Antibody side chains at a helical surface of ribosomal protein L7ae

The target was the 50S ribosomal protein L7ae from Acidaminobacter, a member of an RNA-binding family. Its sequence, which may represent one domain, was: MNNAFLTLLGFAQKAGKLVAGEDTVHIALKKRKVKLLIVAGDASDNTKDRANQWKASFNVELLDVLDKDTLSQAIGKSNRALIGVVDQGFATQMLKLNRAPETSESEDALVSESPLDADSMEKTGE

The site was a helical surface that mixed charged, polar and hydrophobic side chains. The binder was an antibody Fv, whose starting sequences were: VH: EVQLVESGGGLIQPGGSLRLSCAASGLTLSVYAMSWVRQAPGKGLEWVSVILPLGTKHYADSVKGRFTISRDNSKNTLYLQMNSLRAEDTAVYYCAREGATGLSWGQGTLVTVSS VL: DIQMTQSPSSLSASVGDRVTITCQASQDINIFLNWYQQKPGKAPKLLIYDASSLETGVPSRFSGSGSGTDFTFTISSLQPEDIATYYCQQERSNPWTFGQGTRLEIK

The two are predicted to dock like this:
């Protein structure tokens, strides 16, 4: 589960579909560009309160997952507690991965077989 | 329609206590940051207190230790408990919701602290 | 807390004049600054958000500019109905603090 999610985060970052950091995410929210908000599970109470306020104010989905180091490393940054996903396709897949039951990590329900691998990255990469 | 209606203001002597209420309709109060903002007669707007969605509270230095913000989610109502009132606390008190851009305001309730 | 310093505290101008009000933040607030108009006995009304964006229904004679710590609010051609007190407010972080206000009167 975490492996597929983090891989998808990396793809979204490479595609230029993420914004990271509190001010950058806030500006993107005000422009209605954020489709999914991600807050690190070990973020401060102030940061989590801000993320939840934004979920309500901007009517966006919020994932409270993992930790700052794990999320930051996946996107090639450091010390990032907040990430905004600015593409609906990536947001939908990240939400799907977060809700998918744990069967076997690489089996038939995995994201690498679903639209991301078949549709966007491989076709545009070639 | 979103409405915020303040009540509980009145005339009180210095050292007294009052509790202000703000009844919300058209929104679930607990999912927003909710504030009290006051305005003394002929003076500017002064932020007083905020309660954030997860329950974190902040207070202006001028009211710390005397005022307590709280909410009752079952009544969809915000409260400001004001103790040890001073003449300087005389103001119109507004309930406000922190929105996507700026504040949504109630109409205010007047608190007068006078002998 | 972020302190907001507004100037001038009061201002008199004639109809048709250009009016400028400034607001300074005690620390970097990026673009997260709003301008409100308040008429006597009324709650404040949002005019400008995000430093320079005009709220829906607000006349185009109102404008704002700035980022970081220094912000400007402008009325390009003052009208009689613009008599009010104007406030800046930061929304960079809680608590969302206000400037002291600028009272605008017509000469």
């Amino acid at each position: 589960m975490n492996n597929a999610f983090l891989t998808l985060l990396g793809f979204a970052q490479k595609a230029g579909k993420l914004v990271a950091g509190e001010d950058t995410v806030h500006i993107a929210l005000k422009k209605r560009k954020v489709k999914l908000l991600i807050v690190a599970g070990d973020a401060s109470d102030n940061t989590k309160d801000r993320a939840n306020q934004w979920k309500a104010s901007f009517n966006v989905e919020l994932l409270d997952v993992l930790d700052k180091d794990t999320l930051s490393q996946a996107i090639g940054k450091s010390n990032r507690a907040l990430i905004g996903v600015v593409d609906q396709g990536f947001a939908t897949q990240m939400l799907k991965l977060n809700r998918a039951p744990e069967t076997s990590e690489s089996e038939d329900a995995l994201v690498s077989e679903s639209p991301l691998d078949a549709d966007s990255m491989e076709k545009t990469g070639e | 329609e979103v409405q915020l209606v303040e009540s509980g203001g009145g005339l009180i002597q210095p050292g007294g206590s009052l509790r202000l209420s703000c009844a919300a309709s058209g929104l679930t109060l607990s999912v927003y940051a909710m504030s009290w903002v006051r305005q003394a007669p002929g003076k500017g707007l002064e932020w007083v207190s905020v309660i954030l969605p997860l329950g974190t509270k902040h207070y202006a230095d001028s009211v710390k230790g005397r005022f307590t913000i709280s909410r009752d989610n079952s009544k969809n109502t915000l409260y400001l408990q004001m103790n040890s009132l001073r003449a300087e606390d005389t103001a119109v008190y507004y309930c406000a919701r922190e929105g996507a851009t700026g504040l949504s305001w109630g109409q205010g309730t007047l608190v007068t602290v006078s002998s | 807390d972020i302190q907001m310093t507004q100037s001038p505290s009061s201002l008199s101008a004639s109809v048709g004049d250009r009016v400028t009000i400034t607001c300074q933040a005690s620390q970097d607030i990026n673009i997260f600054l709003n301008w409100y108009q308040q008429k006597p006995g009324k709650a404040p009304k949002l005019l400008i958000y995000d430093a320079s964006s005009l709220e829906t229904g607000v006349p185009s004679r109102f404008s704002g500019s700035g980022s970081g710590t220094d912000f400007t609010f402008t009325i390009s051609s003052l009208q009689p109905e613009d008599i009010a007190t104007y406030y800046c407010q930061q929304e960079r972080s809680n608590p969302w603090t206000f400037g002291q206000g600028t009272r605008l009167e017509i000469k």

All structures and effects on binding described here were computed, and none has been tested by experiment. Antibody residues carry the prefix H: (heavy) or L: (light), while unprefixed residues belong to the target. Numbering is sequential along each chain and follows no antibody scheme.

In the starting model, CDR-H1 lay against Ala56, CDR-H2 against Lys48, Asp49 and Gln53, and CDR-H3 against Lys30, Gln53 and Phe58. The light chain met Asp23, His26, Ile27, Lys30 and Arg50. Each design was made from, and compared with, the best sequence up to that point, called the parent sequence.

Design 1. The replacement H:p.Pro53Val, in CDR-H2, was predicted to improve binding. Proline had packed against Gln53. Valine kept that contact, reached Asn52 as well, and formed a backbone hydrogen bond to Asp49. Unlike proline, valine has a backbone NH to donate, which may explain the new bond. This design became the parent sequence.

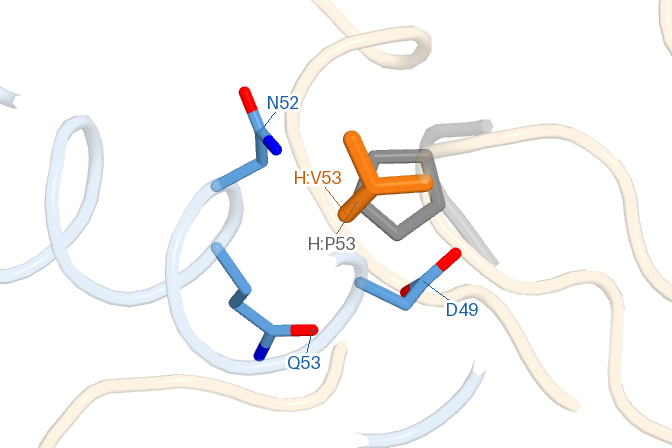
H:p.Pro53Val beside Asp49, Asn52 and Gln53, with the old side chain in gray (overlaid on the new pose), the new one in orange and target residues in blue. The close-ups each come from a single predicted structure, whose polar contacts are dashed; the text counts only contacts that most of the models share.

Design 2. With H:p.Leu54Phe, in CDR-H2, the antibody was expected to be a much weaker binder. Leucine had rested on Lys48 and Asp49 and made a backbone hydrogen bond to Asp49. The phenylalanine variant could not be placed reliably on the target. A larger, rigid ring perhaps fitted poorly here, and leucine was retained.

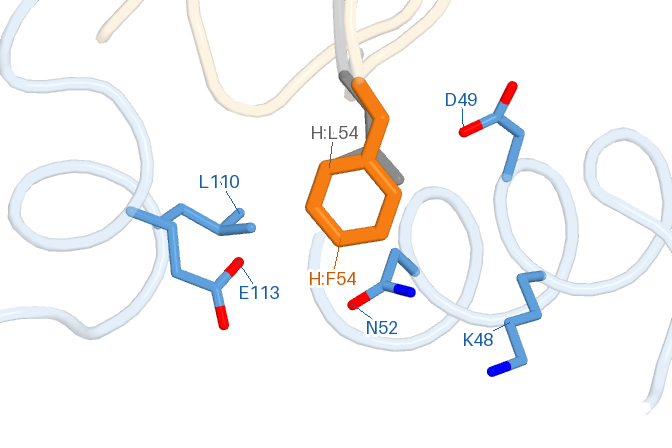
H:p.Leu54Phe with nearby Lys48, Asp49 and Asn52.

Design 3. H:p.Val31Asn, in CDR-H1, left predicted binding essentially unchanged. Both side chains packed against Ala56, so this contact seemed to tolerate a small polar residue as readily as a hydrophobic one. The parent sequence kept valine.

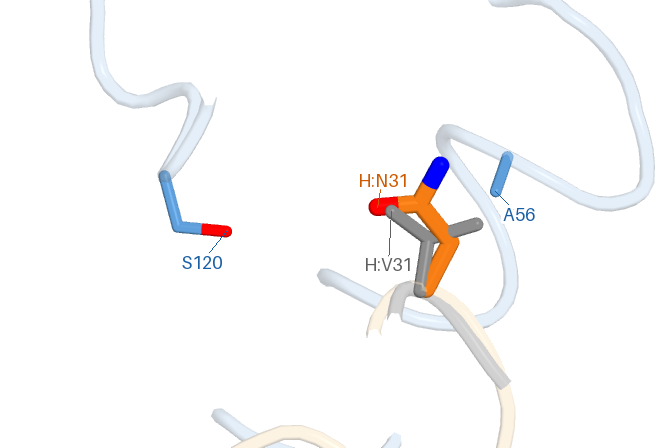
H:p.Val31Asn with Ala56 and Ser120.

Design 4. Combining H:p.His58Lys in CDR-H2 with H:p.Glu98Asp in CDR-H3 gave a design that ranked far lower. H:His58 had only grazed Asn46, while H:Glu98 had a backbone hydrogen bond to Gln53. No dependable binding arrangement emerged. One replacement added positive charge and the other shortened an acidic side chain, but their effects could not be separated. Both were discarded.

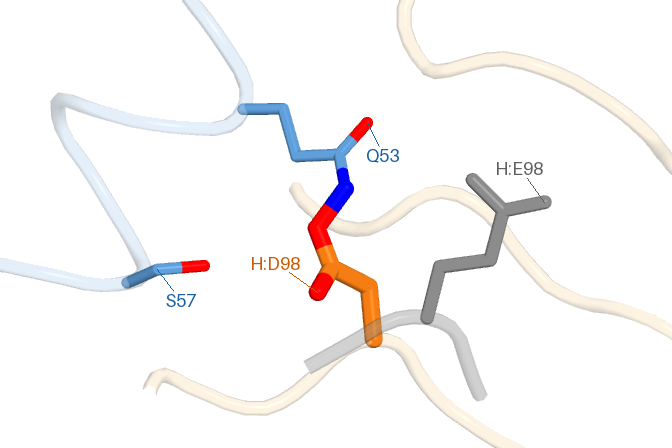
H:p.Glu98Asp with Gln53 and Ser57.

Design 5. H:p.Leu54Asn, in CDR-H2, was predicted to impair binding. Asparagine made a hydrogen bond to Asp49 but gave up leucine's packing on Lys48 and Asp49. The antibody shifted, and H:Ala33 and H:Glu98 lost their backbone hydrogen bonds to Gln53. Taken with design 2, this suggested that the position needed both the greasy surface and the shape of leucine, which stayed.

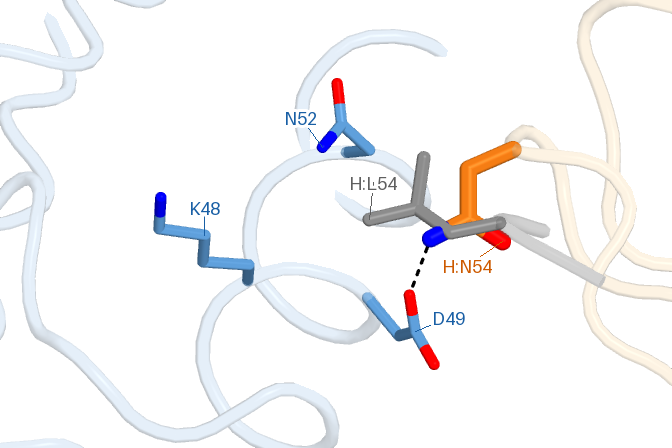
H:p.Leu54Asn with Lys48, Asp49 and Asn52.

Design 6. A variant carrying H:p.Gly55Leu in CDR-H2 and L:p.Ser93Pro in CDR-L3 was far less likely to bind, by the model. The original residues had made only marginal contact, glycine with Asp49 and serine with Arg50, yet the modelled complex became uncertain. Removing glycine or introducing proline can restrict a loop's backbone, but neither replacement was tested alone. Neither was kept.

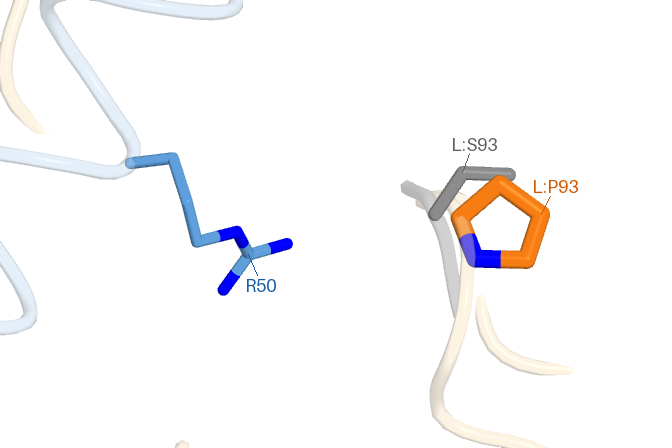
L:p.Ser93Pro with Arg50.

Design 7. The pair H:p.Glu98Ala, in CDR-H3, and L:p.Asn30His, in CDR-L1, was predicted to bind much worse. In the parent sequence, H:Glu98 had its backbone hydrogen bond to Gln53, and L:Asn30 was hydrogen-bonded to Asp23. The variant had no trustworthy placement. Lost bulk in the heavy chain or disturbed bonding in the light chain could have been responsible, and the pair was dropped.

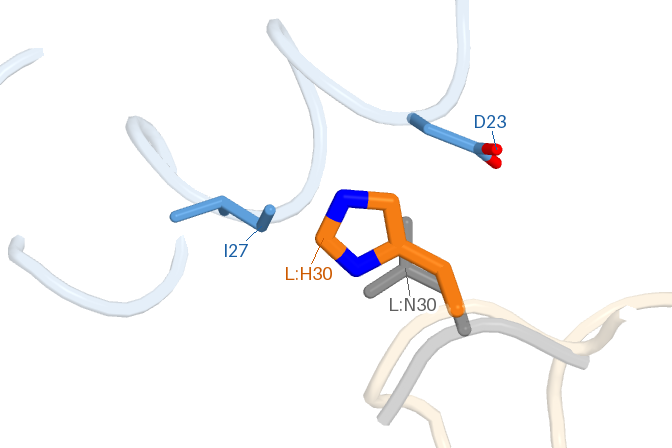
L:p.Asn30His with Asp23 and Ile27.

Design 8. H:p.Thr101Phe, in CDR-H3, was expected to give a stronger binder. Threonine had scarcely reached Lys30, whereas phenylalanine packed against both Lys30 and Lys123. Lysine carries a long hydrocarbon stem beneath its charged tip, and the ring probably gained by covering that surface. The replacement entered the parent sequence.

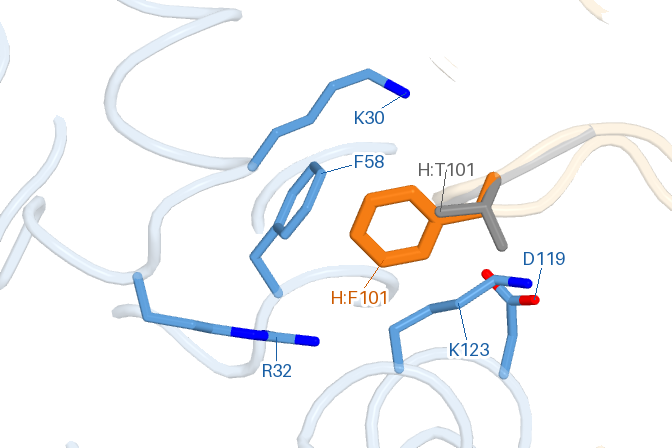
H:p.Thr101Phe with Lys30, Phe58 and Lys123, the earlier binder overlaid on the new pose.

Design 9. The design with H:p.Leu52His, in CDR-H2, ranked lower. Histidine packed against Asp49 just as leucine had, so the contacts did not explain the decline. Leucine remained.

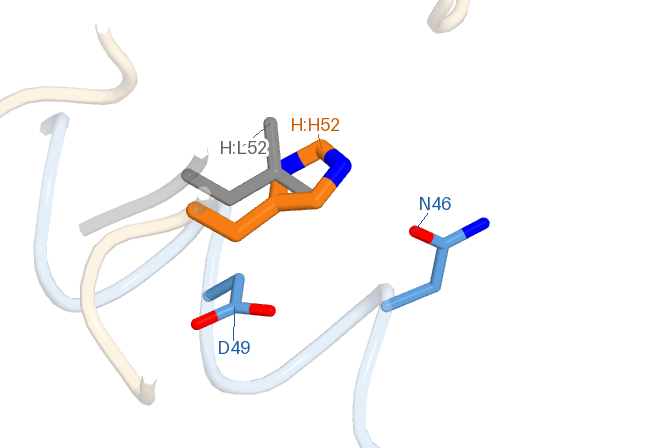
H:p.Leu52His with Asn46 and Asp49.

Design 10. H:p.Phe101Pro, in CDR-H3, was predicted to impair binding severely. It removed the ring that lay on Lys30 and Lys123, and the model no longer settled on a credible complex. Since threonine had supported a complex with little contact here, proline probably also disturbed the loop's backbone. Phenylalanine was retained.

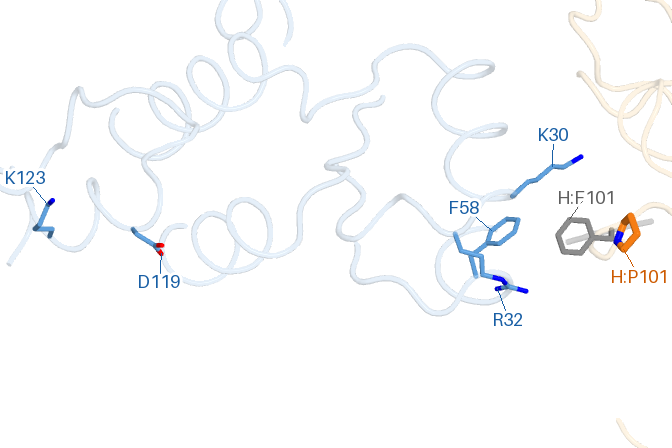
H:p.Phe101Pro with Lys30, Phe58 and Lys123.

Design 11. Together, H:p.Gly55Glu in CDR-H2 and H:p.Glu98Tyr in CDR-H3 were predicted to improve binding. Glutamate at H:55, like glycine, only brushed Asp49. At H:98, a backbone hydrogen bond to Gln53 gave way to tyrosine packing against that residue. An aromatic ring can lie favorably against a glutamine side chain, but the gain could not be assigned to either replacement alone. The result did indicate that neither H:Gly55 nor H:Glu98 was indispensable. Both replacements were carried forward.

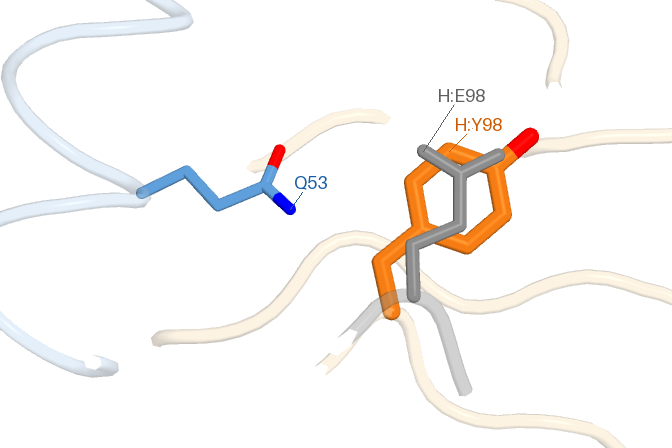
H:p.Glu98Tyr with Gln53.

Design 12. With H:p.Leu52Tyr, in CDR-H2, the antibody ranked about level with the parent sequence. Tyrosine preserved the packing on Asp49, and H:Thr56 gained a hydrogen bond to the same residue without evident net benefit. Because this larger ring was tolerated, bulk alone seemed an unlikely explanation for the histidine result in design 9. Leucine again stayed.

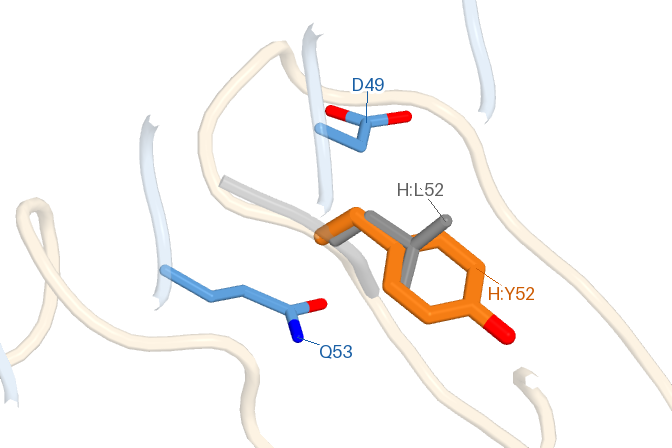
H:p.Leu52Tyr with Asp49 and Gln53, the earlier binder overlaid on the new pose.

Design 13. L:p.Phe32Ser, in CDR-L1, was expected to yield a far weaker binder. Phenylalanine had spanned Asp23, His26, Ile27 and Lys30, while serine held no persistent contact. The losses spread: H:Ala100 gave up its backbone hydrogen bond to Lys30 and its packing on Ser57, and L:Arg92 no longer packed on Asp23. The ring therefore appeared to steady both chains on the target, and it was kept.

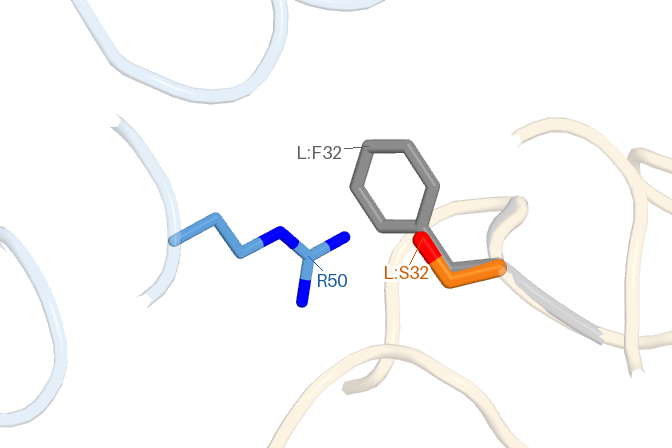
L:p.Phe32Ser with Arg50, the earlier binder overlaid on the new pose.

Design 14. After L:p.Glu91Ile, in CDR-L3, the antibody was much less likely to bind, by the model. Glutamate had formed a salt bridge with Lys30, and with isoleucine no convincing complex was found. A hydrophobic side chain cannot balance the lysine's charge, and the other salt bridge, from L:Asp50, was apparently not enough. The replacement was rejected.

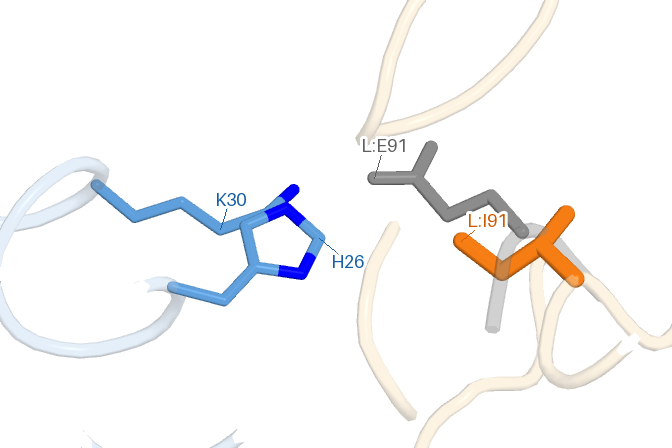
L:p.Glu91Ile with His26 and Lys30, the variant overlaid on the earlier design's pose.

Design 15. The variant L:p.Asn94Lys, in CDR-L3, was predicted to bind far worse. Asparagine had lightly touched Asn46, Arg50 and Gln53. Lysine made a salt bridge with Asp49 and a hydrogen bond to Gln53, but H:Val53 lost its packing on Asn52 and L:Arg92 its packing on Asp23. Accommodating the long, charged side chain may have cost more across the interface than its new bonds returned. Asparagine was retained.

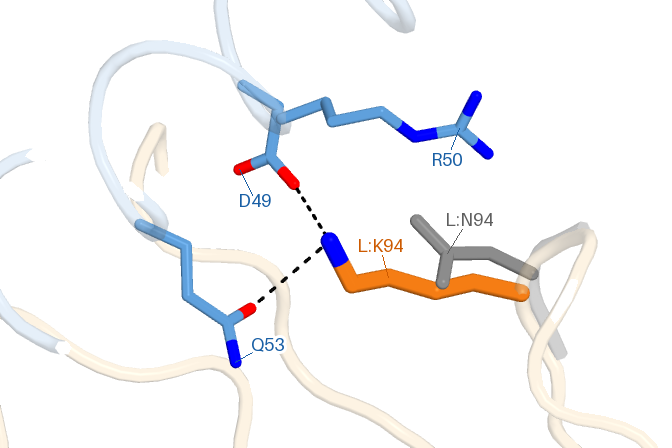
L:p.Asn94Lys with Asp49, Arg50 and Gln53, the earlier binder overlaid on the new pose.

The best overall was design 11, which carried H:p.Pro53Val, H:p.Gly55Glu, H:p.Glu98Tyr and H:p.Thr101Phe. It was predicted to bind far better than the starting antibody, and its interface was modelled with confidence. Its sequences were: VH: EVQLVESGGGLIQPGGSLRLSCAASGLTLSVYAMSWVRQAPGKGLEWVSVILVLETKHYADSVKGRFTISRDNSKNTLYLQMNSLRAEDTAVYYCARYGAFGLSWGQGTLVTVSS VL: DIQMTQSPSSLSASVGDRVTITCQASQDINIFLNWYQQKPGKAPKLLIYDASSLETGVPSRFSGSGSGTDFTFTISSLQPEDIATYYCQQERSNPWTFGQGTRLEIK

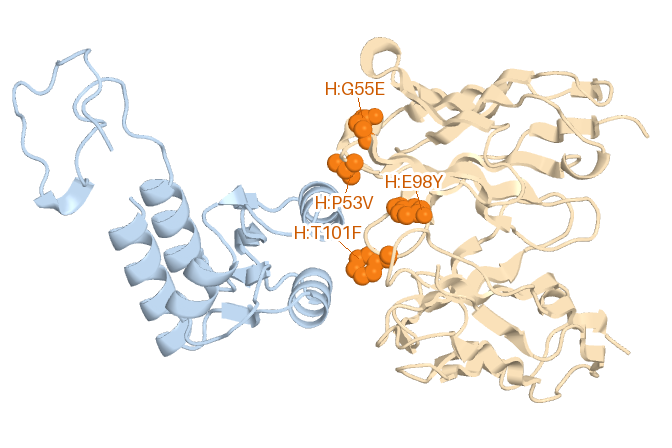
The final complex, with the target in pale blue, the antibody in pale orange and the side chains that differ from the start as orange spheres.

The predictions favored a binder that met Lys30 with both charge and packing. L:Glu91 and L:Asp50 supplied acidic partners, while L:Phe32 and H:Phe101 supplied aromatic rings, the latter also reaching Phe58 in the final model. H:Ala100 added a backbone hydrogen bond to the lysine. Nearby, L:Asn30 and L:Arg92 bonded to Asp23, although neither was varied alone.

Around Asp49, the predictions favored aliphatic side chains with backbone hydrogen bonds, namely valine at H:53 and leucine at H:54. Tyrosine at H:98, against Gln53, was favored in combination with glutamate at H:55. There was some latitude at H:31, which accepted valine or asparagine, and at H:52, which accepted leucine or tyrosine.

The models argued against shrinking L:Phe32, removing the acid at L:91, or placing proline at H:101, histidine at H:52, phenylalanine or asparagine at H:54, or lysine at L:94. In these predictions, a new polar bond was a poor trade when it came at the expense of established packing.